Designing a minibinder against diamine acetyltransferase 1

The target is diamine acetyltransferase 1, an enzyme that acetylates polyamines. Its site combines an exposed strand edge with a largely hydrophobic surface of strands and helices, bordered by acidic residues. All structures and binding outcomes here are computed predictions, not laboratory measurements.

Target sequence: MEINVYLCMYFFQELAKYEDMEDQVVLTEKDLLEDGFGEHPFYHCLVAEVPEEQWTAEGHLIVGFAMYYFTYDPWIGKLLYLEDFFVMSEFRGLGIGSEILKNLSQVALKCRCSSMHFIVAEWNEPSIKFYKRRGASDLSSEEGWRLFKIDKEHLLKMATEE

Starting binder, 89 residues: GRSVAVRIREAMDSPNPEKAMNFILLVMRYRRMGVPVSAERMNRHARLMYQALSAIQAGDRARFEATLAEAEREGVPPEIIEDLRRMAR

Predicted complex (target, then binder):
């Protein structure tokens, strides 16, 4: 039985309650749990799991994951947005990243997405090469779009000003 | 070299979705804190945190303190150690 996993969930839920008692502008673990694993998930996760014979004494071993959600473009419809994509350092270079991306592509097509969008840091050349080798194009340089942020402080100012 | 076969699936469809959720959340928290993440580190720290939580649930103060001492030696971040201590009160 997975009592150990259940107790770890308790820890994150207790931490989330603790953070809710503070003034903060930062995402809590409670919010993450509800938004991805609650009744109405906003984001989704694919996990890469190793076979049972390679599990540790703690059991089940996860070596990578991808967090994604859907966005919408009024001209081409649904898009899959890849928010976070991670492979444990000990398991890089073994094709796991490629397998995760293949599965994301399958999810996108099954859900009738027209494309997959993501951002990657300009100096992360290994990741840029990884994506370009698989057909990604750089919309910033090709189409001139810019990513902008309005932080919570300024959202509050706009929402409450006369 | 070494070959590792993996299975890709939605976390909610994992044989142990609660463990998958907790592991993902722990990895995200460590990355927020700037703590290096590796499979060995995450498994080791998750085990220690789990043992501490089990000791809290059992009311076993001696085991809790011993587990926290080991967690400190293994490099569990001080923020997490402090959270566990608050939960034990």
């Amino acid at each position: 039985m997975e009592i150990n996993v259940y107790l770890c969930m308790y820890f994150f839920q207790e931490l989330a309650k603790y953070e809710d008692m503070e003034d903060q502008v930062v995402l809590t673990e409670k919010d993450l749990l509800e938004d991805g694993f609650g009744e109405h998930p906003f984001y989704h996760c694919l996990v890469a799991e190793v076979p049972e014979e390679q599990w540790t004494a703690e059991g089940h071993l996860i070596v990578g994951f991808a967090m994604y959600y859907f966005t919408y473009d009024p001209w081409i419809g649904k898009l899959l947005y890849l928010e976070d994509f991670f492979v444990m350092s000990e398991f890089r270079g073994l094709g796991i990243g490629s397998e995760i991306l293949k599965n994301l592509s399958q999810v996108a097509l099954k859900c009738r997405c027209s494309s997959m969008h993501f951002i990657v840091a300009e100096w992360n050349e290994p990741s840029i090469k990884f994506y370009k080798r698989r057909g990604a194009s750089d919309l910033s340089s090709e189409e001139g779009w810019r990513l902008f942020k309005i932080d919570k402080e300024h959202l509050l100012k706009m929402a409450t000003e006369e | 070299g070494r070959s590792v076969a993996v299975r890709i699936r939605e976390a909610m469809d994992s044989p142990n979705p609660e463990k998958a959720m907790n592991f993902i959340l722990l990895v995200m928290r460590y990355r927020r804190m700037g703590v290096p993440v590796s499979a060995e580190r995450m498994n080791r720290h998750a085990r220690l945190m789990y043992q501490a939580l089990s000791a809290i649930q059992a009311g076993d103060r001696a085991r809790f303190e011993a587990t926290l001492a080991e967690a400190e030696r293994e490099g569990v971040p001080p923020e997490i150690i402090e959270d566990l201590r608050r939960m034990a009160r």

The binder pairs its backbone at positions 7, 9 and 11 with target Glu49, Val47 and Cys45, and lays its first helix across target Phe65 and Phe86. Each design edits the parent sequence, meaning the best binder so far.

Design 1. What follows from changing isoleucine 8 to valine and glutamate 40 to arginine? Result: Predicted binding is about the same, and the parent sequence stays. On the binder's strand, the smaller Val8 keeps target Leu46, Ala48, Glu99 and Asn103 as neighbours and adds Ile100. Position 40, in the second helix, bonds to target Glu90 through its backbone, which may explain why reversing its charge is tolerated.

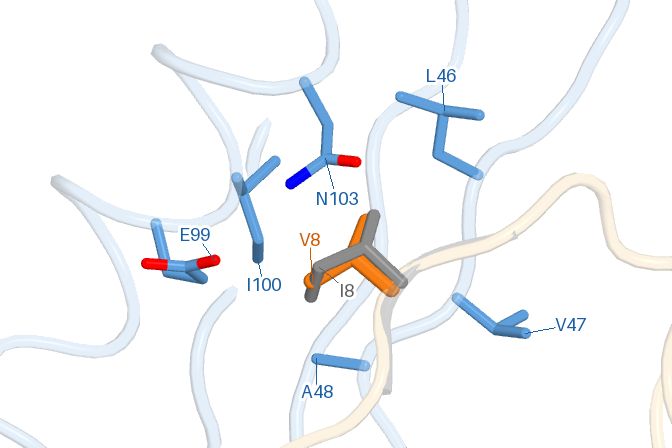
Isoleucine 8 to valine beside target Leu46, Ala48 and Ile100, with the old side chain gray, the new one orange and target residues blue. Dashes in these pictures mark polar contacts in a single prediction; the text follows the consensus of the predictions, so the two can differ.

Design 2. How does the first helix take leucine 25 to histidine with arginine 29 to histidine? Result: The pair is predicted to diminish binding and is dropped. In the parent sequence, Leu25 rests against target Phe12, Leu32 and Leu33, and Arg29 forms a salt bridge with target Glu29. Polar, mostly uncharged histidine plausibly suits neither role, but the variant cannot be placed reliably, so its contacts are unknown.

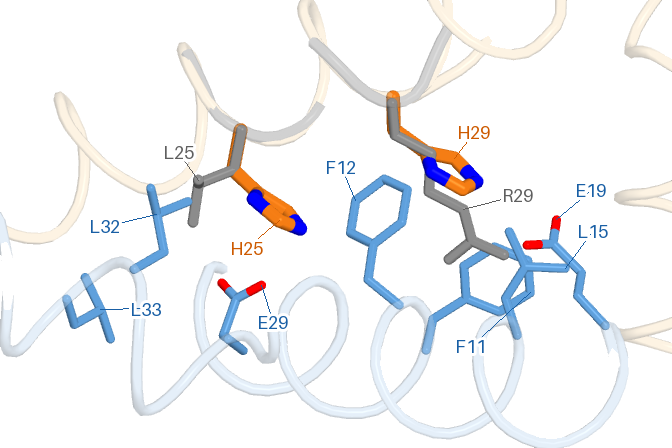
Leucine 25 to histidine and arginine 29 to histidine, with target Phe12, Glu29, Leu32 and Leu33.

Design 3. What about glutamine 57 to serine and aspartate 83 to asparagine? Result: Modelled binding hardly moves, so neither edit is kept. Ser57, in the second helix, grazes target Ile3 and Leu7, where glutamine has no steady partner. In the fourth helix, Asn83 lies against target Phe11 and Leu15 as aspartate does, adding a hydrogen bond to the Phe11 backbone without evident benefit.

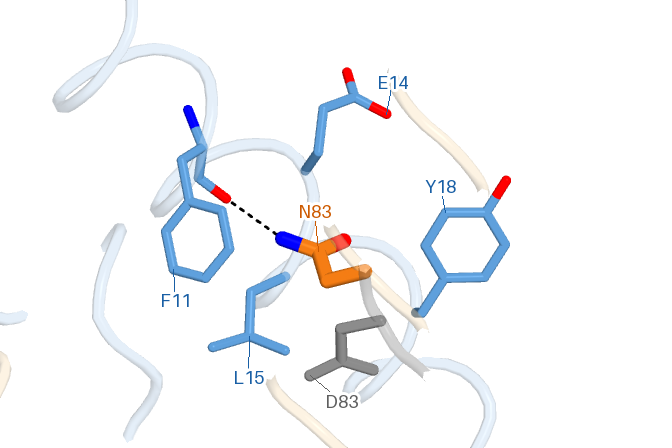
Aspartate 83 to asparagine near target Phe11 and Leu15.

Design 4. What is the effect of valine 37 to phenylalanine with tyrosine 50 to tryptophan? Result: Binding is predicted to stay level, and the parent sequence stands. The binder's loop residue 37 keeps target Phe86 but loses Met88, while Trp50 in the second helix keeps target Leu7 and adds Tyr10. The larger rings seem mainly to redistribute contacts.

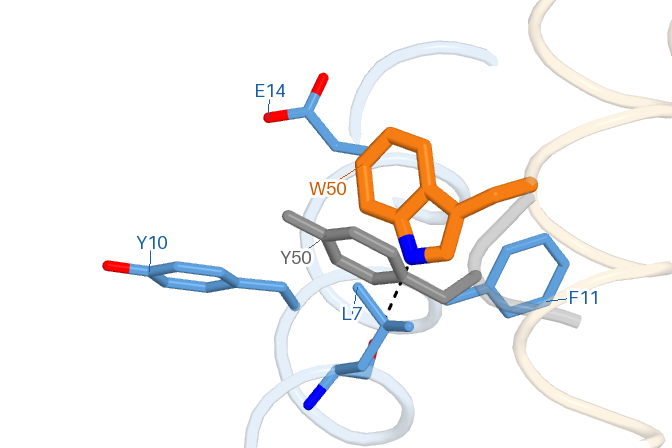
Tyrosine 50 to tryptophan near target Leu7 and Tyr10, with the old binder laid onto the new pose.

Design 5. How do glutamate 10 to aspartate and isoleucine 24 to threonine fare? Result: They leave expected binding much as it is and are set aside. On the strand, the shorter Asp10 loses the hydrogen bond to target Tyr68. In the first helix, Thr24 retains target Phe65 but gives up Cys45 and Val47. The contacts do not explain why these losses cost so little.

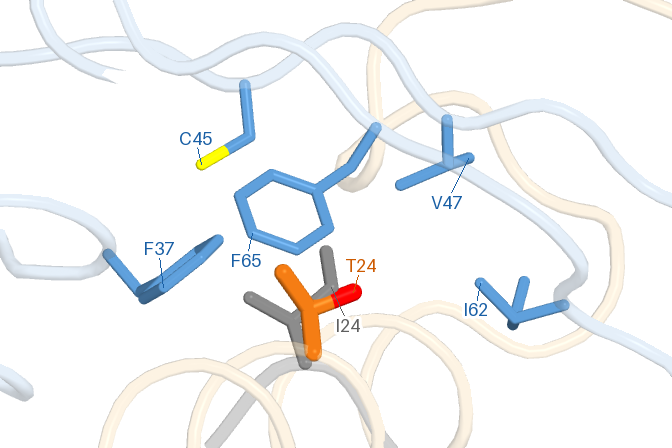
Isoleucine 24 to threonine among target Cys45, Val47 and Phe65.

Design 6. What happens with arginine 9 to glutamine and alanine 46 to leucine? Result: No clear change in binding is predicted, and neither edit carries forward. Gln9 preserves the backbone pairing with target Val47 and replaces the salt bridge to target Glu49 with a hydrogen bond, perhaps an adequate substitute. In the second helix, Ala46 only brushes target Cys8, and Leu46 finds no lasting partner.

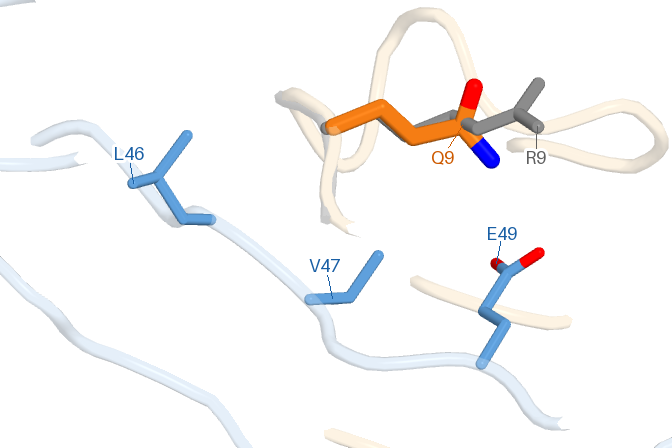
Arginine 9 to glutamine beside target Val47 and Glu49.

Design 7. What comes of isoleucine 8 to arginine with valine 27 to phenylalanine? Result: This combination is predicted to diminish binding greatly and is discarded. The binder's Ile8 normally nestles against target Leu46 and Ala48, and its Val27 against target Phe65 and Phe86. Burying a charge at the first spot or crowding the second could be responsible, but the variant has no dependable modelled placement to show which.

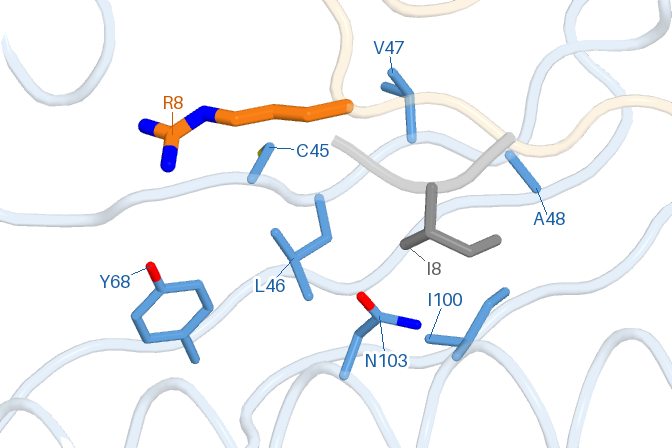
Isoleucine 8 to arginine near target Leu46, Ala48 and Ile100, with the variant laid onto the earlier design's pose.

Design 8. How does the binder respond to glutamate 10 to arginine and arginine 32 to alanine? Result: Computed binding is essentially unchanged, so the parent sequence remains. Arg10 loses the hydrogen bond to target Tyr68 and only skims the target strand. Ala32, in the first helix, cannot make arginine's salt bridge to target Glu29. Neither polar link appears essential.

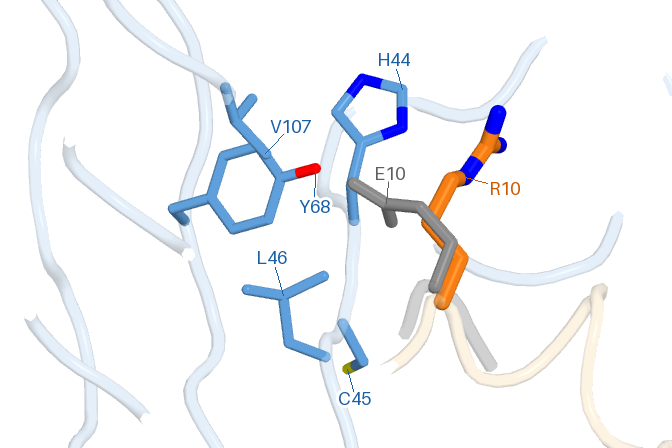
Glutamate 10 to arginine near target Cys45, Leu46 and Tyr68.

Design 9. What do valine 6 to alanine and leucine 53 to alanine do? Result: Predicted binding holds steady, and the edits are not adopted. Just before the binder's strand, Ala6 makes only glancing contact with target Glu49 and Ile96, where valine fits closely. In the second helix, Ala53 keeps target Tyr10 but loses Phe11. New contacts elsewhere, including a backbone hydrogen bond from binder Val4 to target Leu94, may compensate.

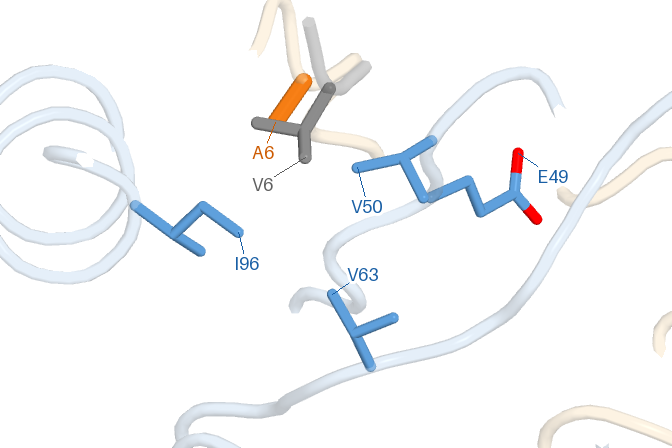
Valine 6 to alanine beside target Glu49, Val50 and Ile96.

Design 10. What follows from isoleucine 8 to valine with arginine 32 to isoleucine? Result: Together they are predicted to boost binding, and this design becomes the parent sequence. Val8 again adds target Ile100, while Ile32 gives up the salt bridge to target Glu29 and has no steady contact. The binder shifts: its Lys19 bonds to the backbone of target His60, and its Leu26 leaves target Phe12. Val8 brings no gain in design 1, nor does removing Arg32 in design 8, so the benefit may lie in the repositioning, and neither edit can claim it alone.

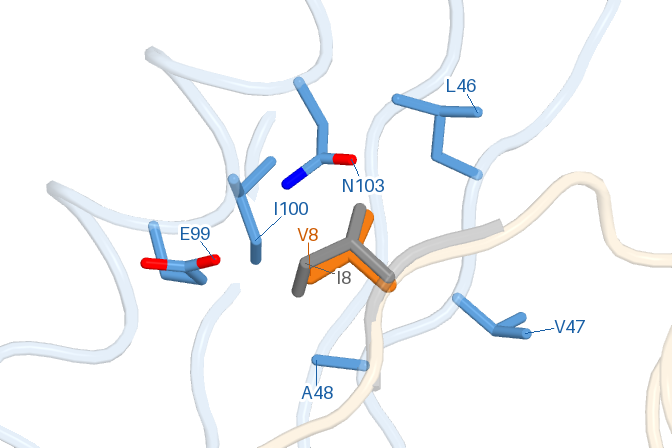
Isoleucine 8 to valine among target Leu46, Ala48, Glu99, Ile100 and Asn103.

Design 11. How do arginine 9 to methionine and arginine 31 to threonine fare? Result: Binding is predicted to diminish sharply, and both are rejected. Met9 keeps the strand pairing but loses the salt bridge to target Glu49. In the first helix, Thr31 loses both a salt bridge to target Asp84 and contact with Phe86. Since design 6 tolerates an uncharged residue 9, position 31 is the likelier cause, though it is not tested alone.

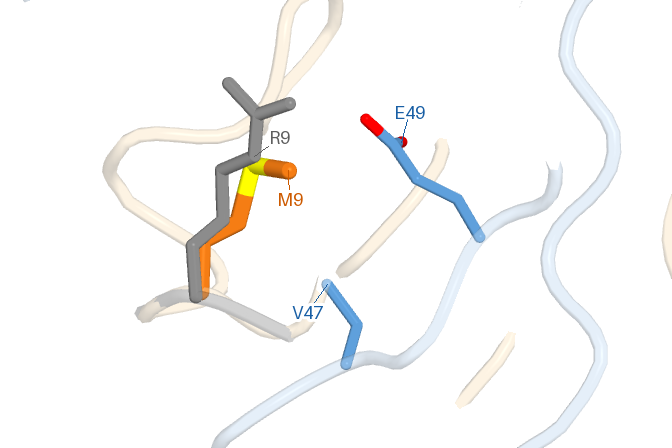
Arginine 9 to methionine beside target Val47 and Glu49.

Design 12. What about leucine 25 to phenylalanine and proline 36 to glutamate? Result: These edits are predicted to boost binding, and both enter the parent sequence. Leu25 touches target Phe12 and Leu32, whereas Phe25 touches only Leu32. Loop position 36 has no stable target contact before or after. An aromatic ring may suit this hydrophobic patch, or replacing proline may relax the loop, but the contacts do not account for the gain.

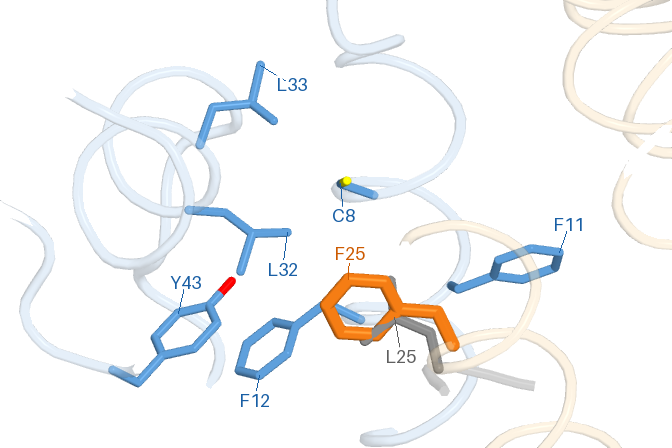
Leucine 25 to phenylalanine near target Phe12, Leu32 and Leu33.

Design 13. What is the effect of leucine 26 to phenylalanine with glutamate 40 to lysine? Result: The change is predicted to diminish binding and is not kept. Binder position 26 has no regular partner either way. Lys40 trades glutamate's hydrogen bond to target Thr56 for a salt bridge to target Glu58, while binder Arg44 and Arg47 lose contacts with that same glutamate. The lysine may be competing for an acid that is already engaged.

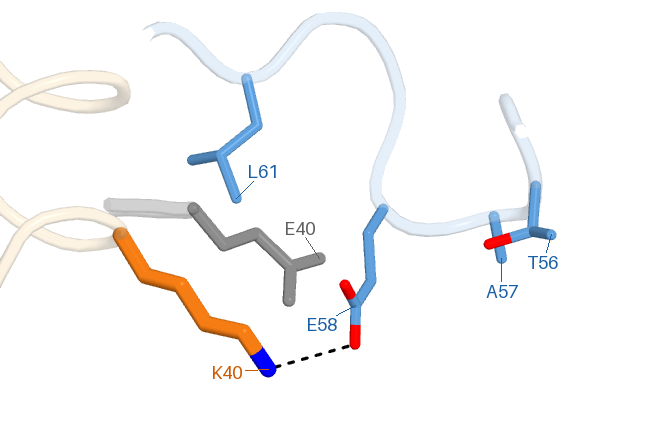
Glutamate 40 to lysine near target Thr56 and Glu58.

Design 14. What happens with valine 8 to methionine and isoleucine 32 to tryptophan? Result: Modelled binding is about equal, leaving the parent sequence in place. Met8 keeps all of valine's neighbours and adds target Val47, and Trp32 reaches target Phe11, which isoleucine does not. Position 8 seems to accept several nonpolar shapes, but the added contacts bring no clear advantage.

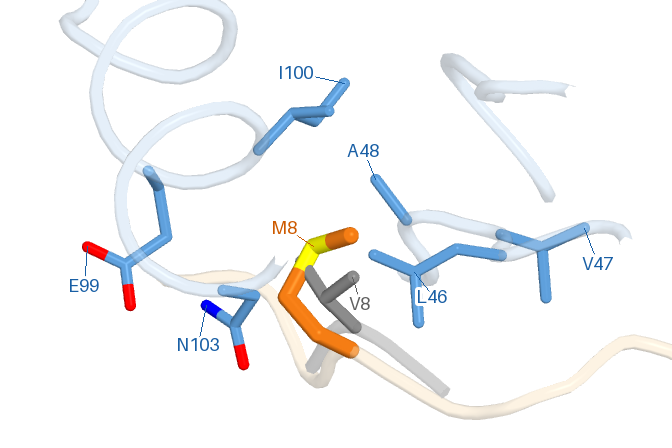
Valine 8 to methionine among target Leu46, Val47, Ala48 and Ile100.

Design 15. What comes of isoleucine 24 to alanine with alanine 39 to tyrosine? Result: The pair is predicted to diminish binding by a wide margin and is dropped. Ala24 keeps target Phe65 but loses Cys45 and Val47. In the second helix, Tyr39 retains alanine's contacts with target Met88, Glu90 and Phe91 and bonds to the backbone of target Ile62. Binder Asn43 loses its own bond there, and binder Pro15 and Lys19 lose contacts with target His60. Thr24 sheds the same contacts as Ala24 at little cost in design 5, so tyrosine's bulk or the larger cavity left by alanine may be to blame.

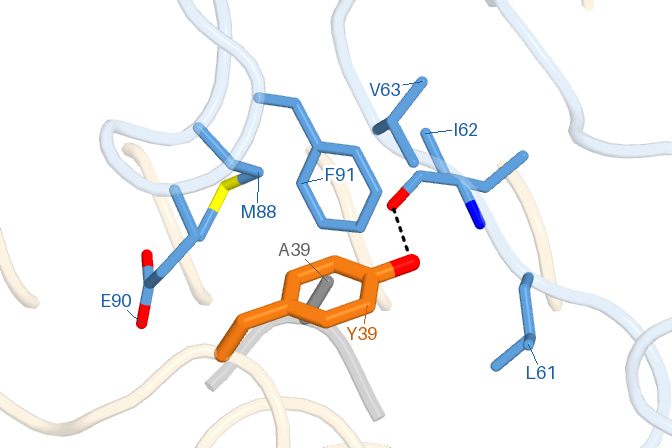
Alanine 39 to tyrosine near target Ile62, Met88, Glu90 and Phe91.

The best overall is design 12, which carries isoleucine 8 to valine, leucine 25 to phenylalanine, arginine 32 to isoleucine and proline 36 to glutamate. Together these are predicted to boost binding greatly over the start, and the interface is modelled with confidence.

Final binder: GRSVAVRVREAMDSPNPEKAMNFIFLVMRYRIMGVEVSAERMNRHARLMYQALSAIQAGDRARFEATLAEAEREGVPPEIIEDLRRMAR

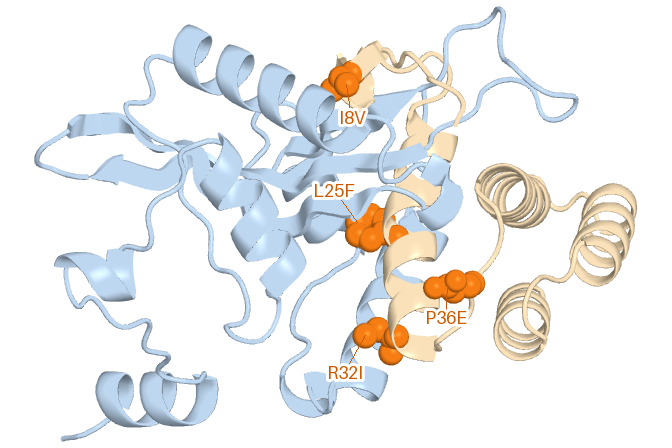
The whole final complex, with the target pale blue, the binder pale orange and side chains that differ from the start as orange spheres.

For this target, the predictions favor backbone pairing from binder positions 7, 9 and 11 to the strand edge, with a nonpolar side chain at 8 facing target Leu46 and Ala48. In the first helix, they favor hydrophobic residues at 24, 27 and 28 over target Phe65, another at 25 against target Leu32, and arginine at 31 beside target Asp84. The preferred second helix has a small Ala39 by target Met88, Glu40 bonded to target Thr56, and Arg44 and Arg47 paired with target Glu58. Binder Ile32 and Glu36 belong to the favored combination despite lacking steady contacts.

Because the edits come in pairs, what to avoid is inferred: arginine at 8 with a large ring at 27, histidines at 25 and 29, losing the arginines at both 9 and 31, lysine at 40 with phenylalanine at 26, and shrinking 24 while enlarging 39. Extra contacts alone do not reliably improve predicted binding.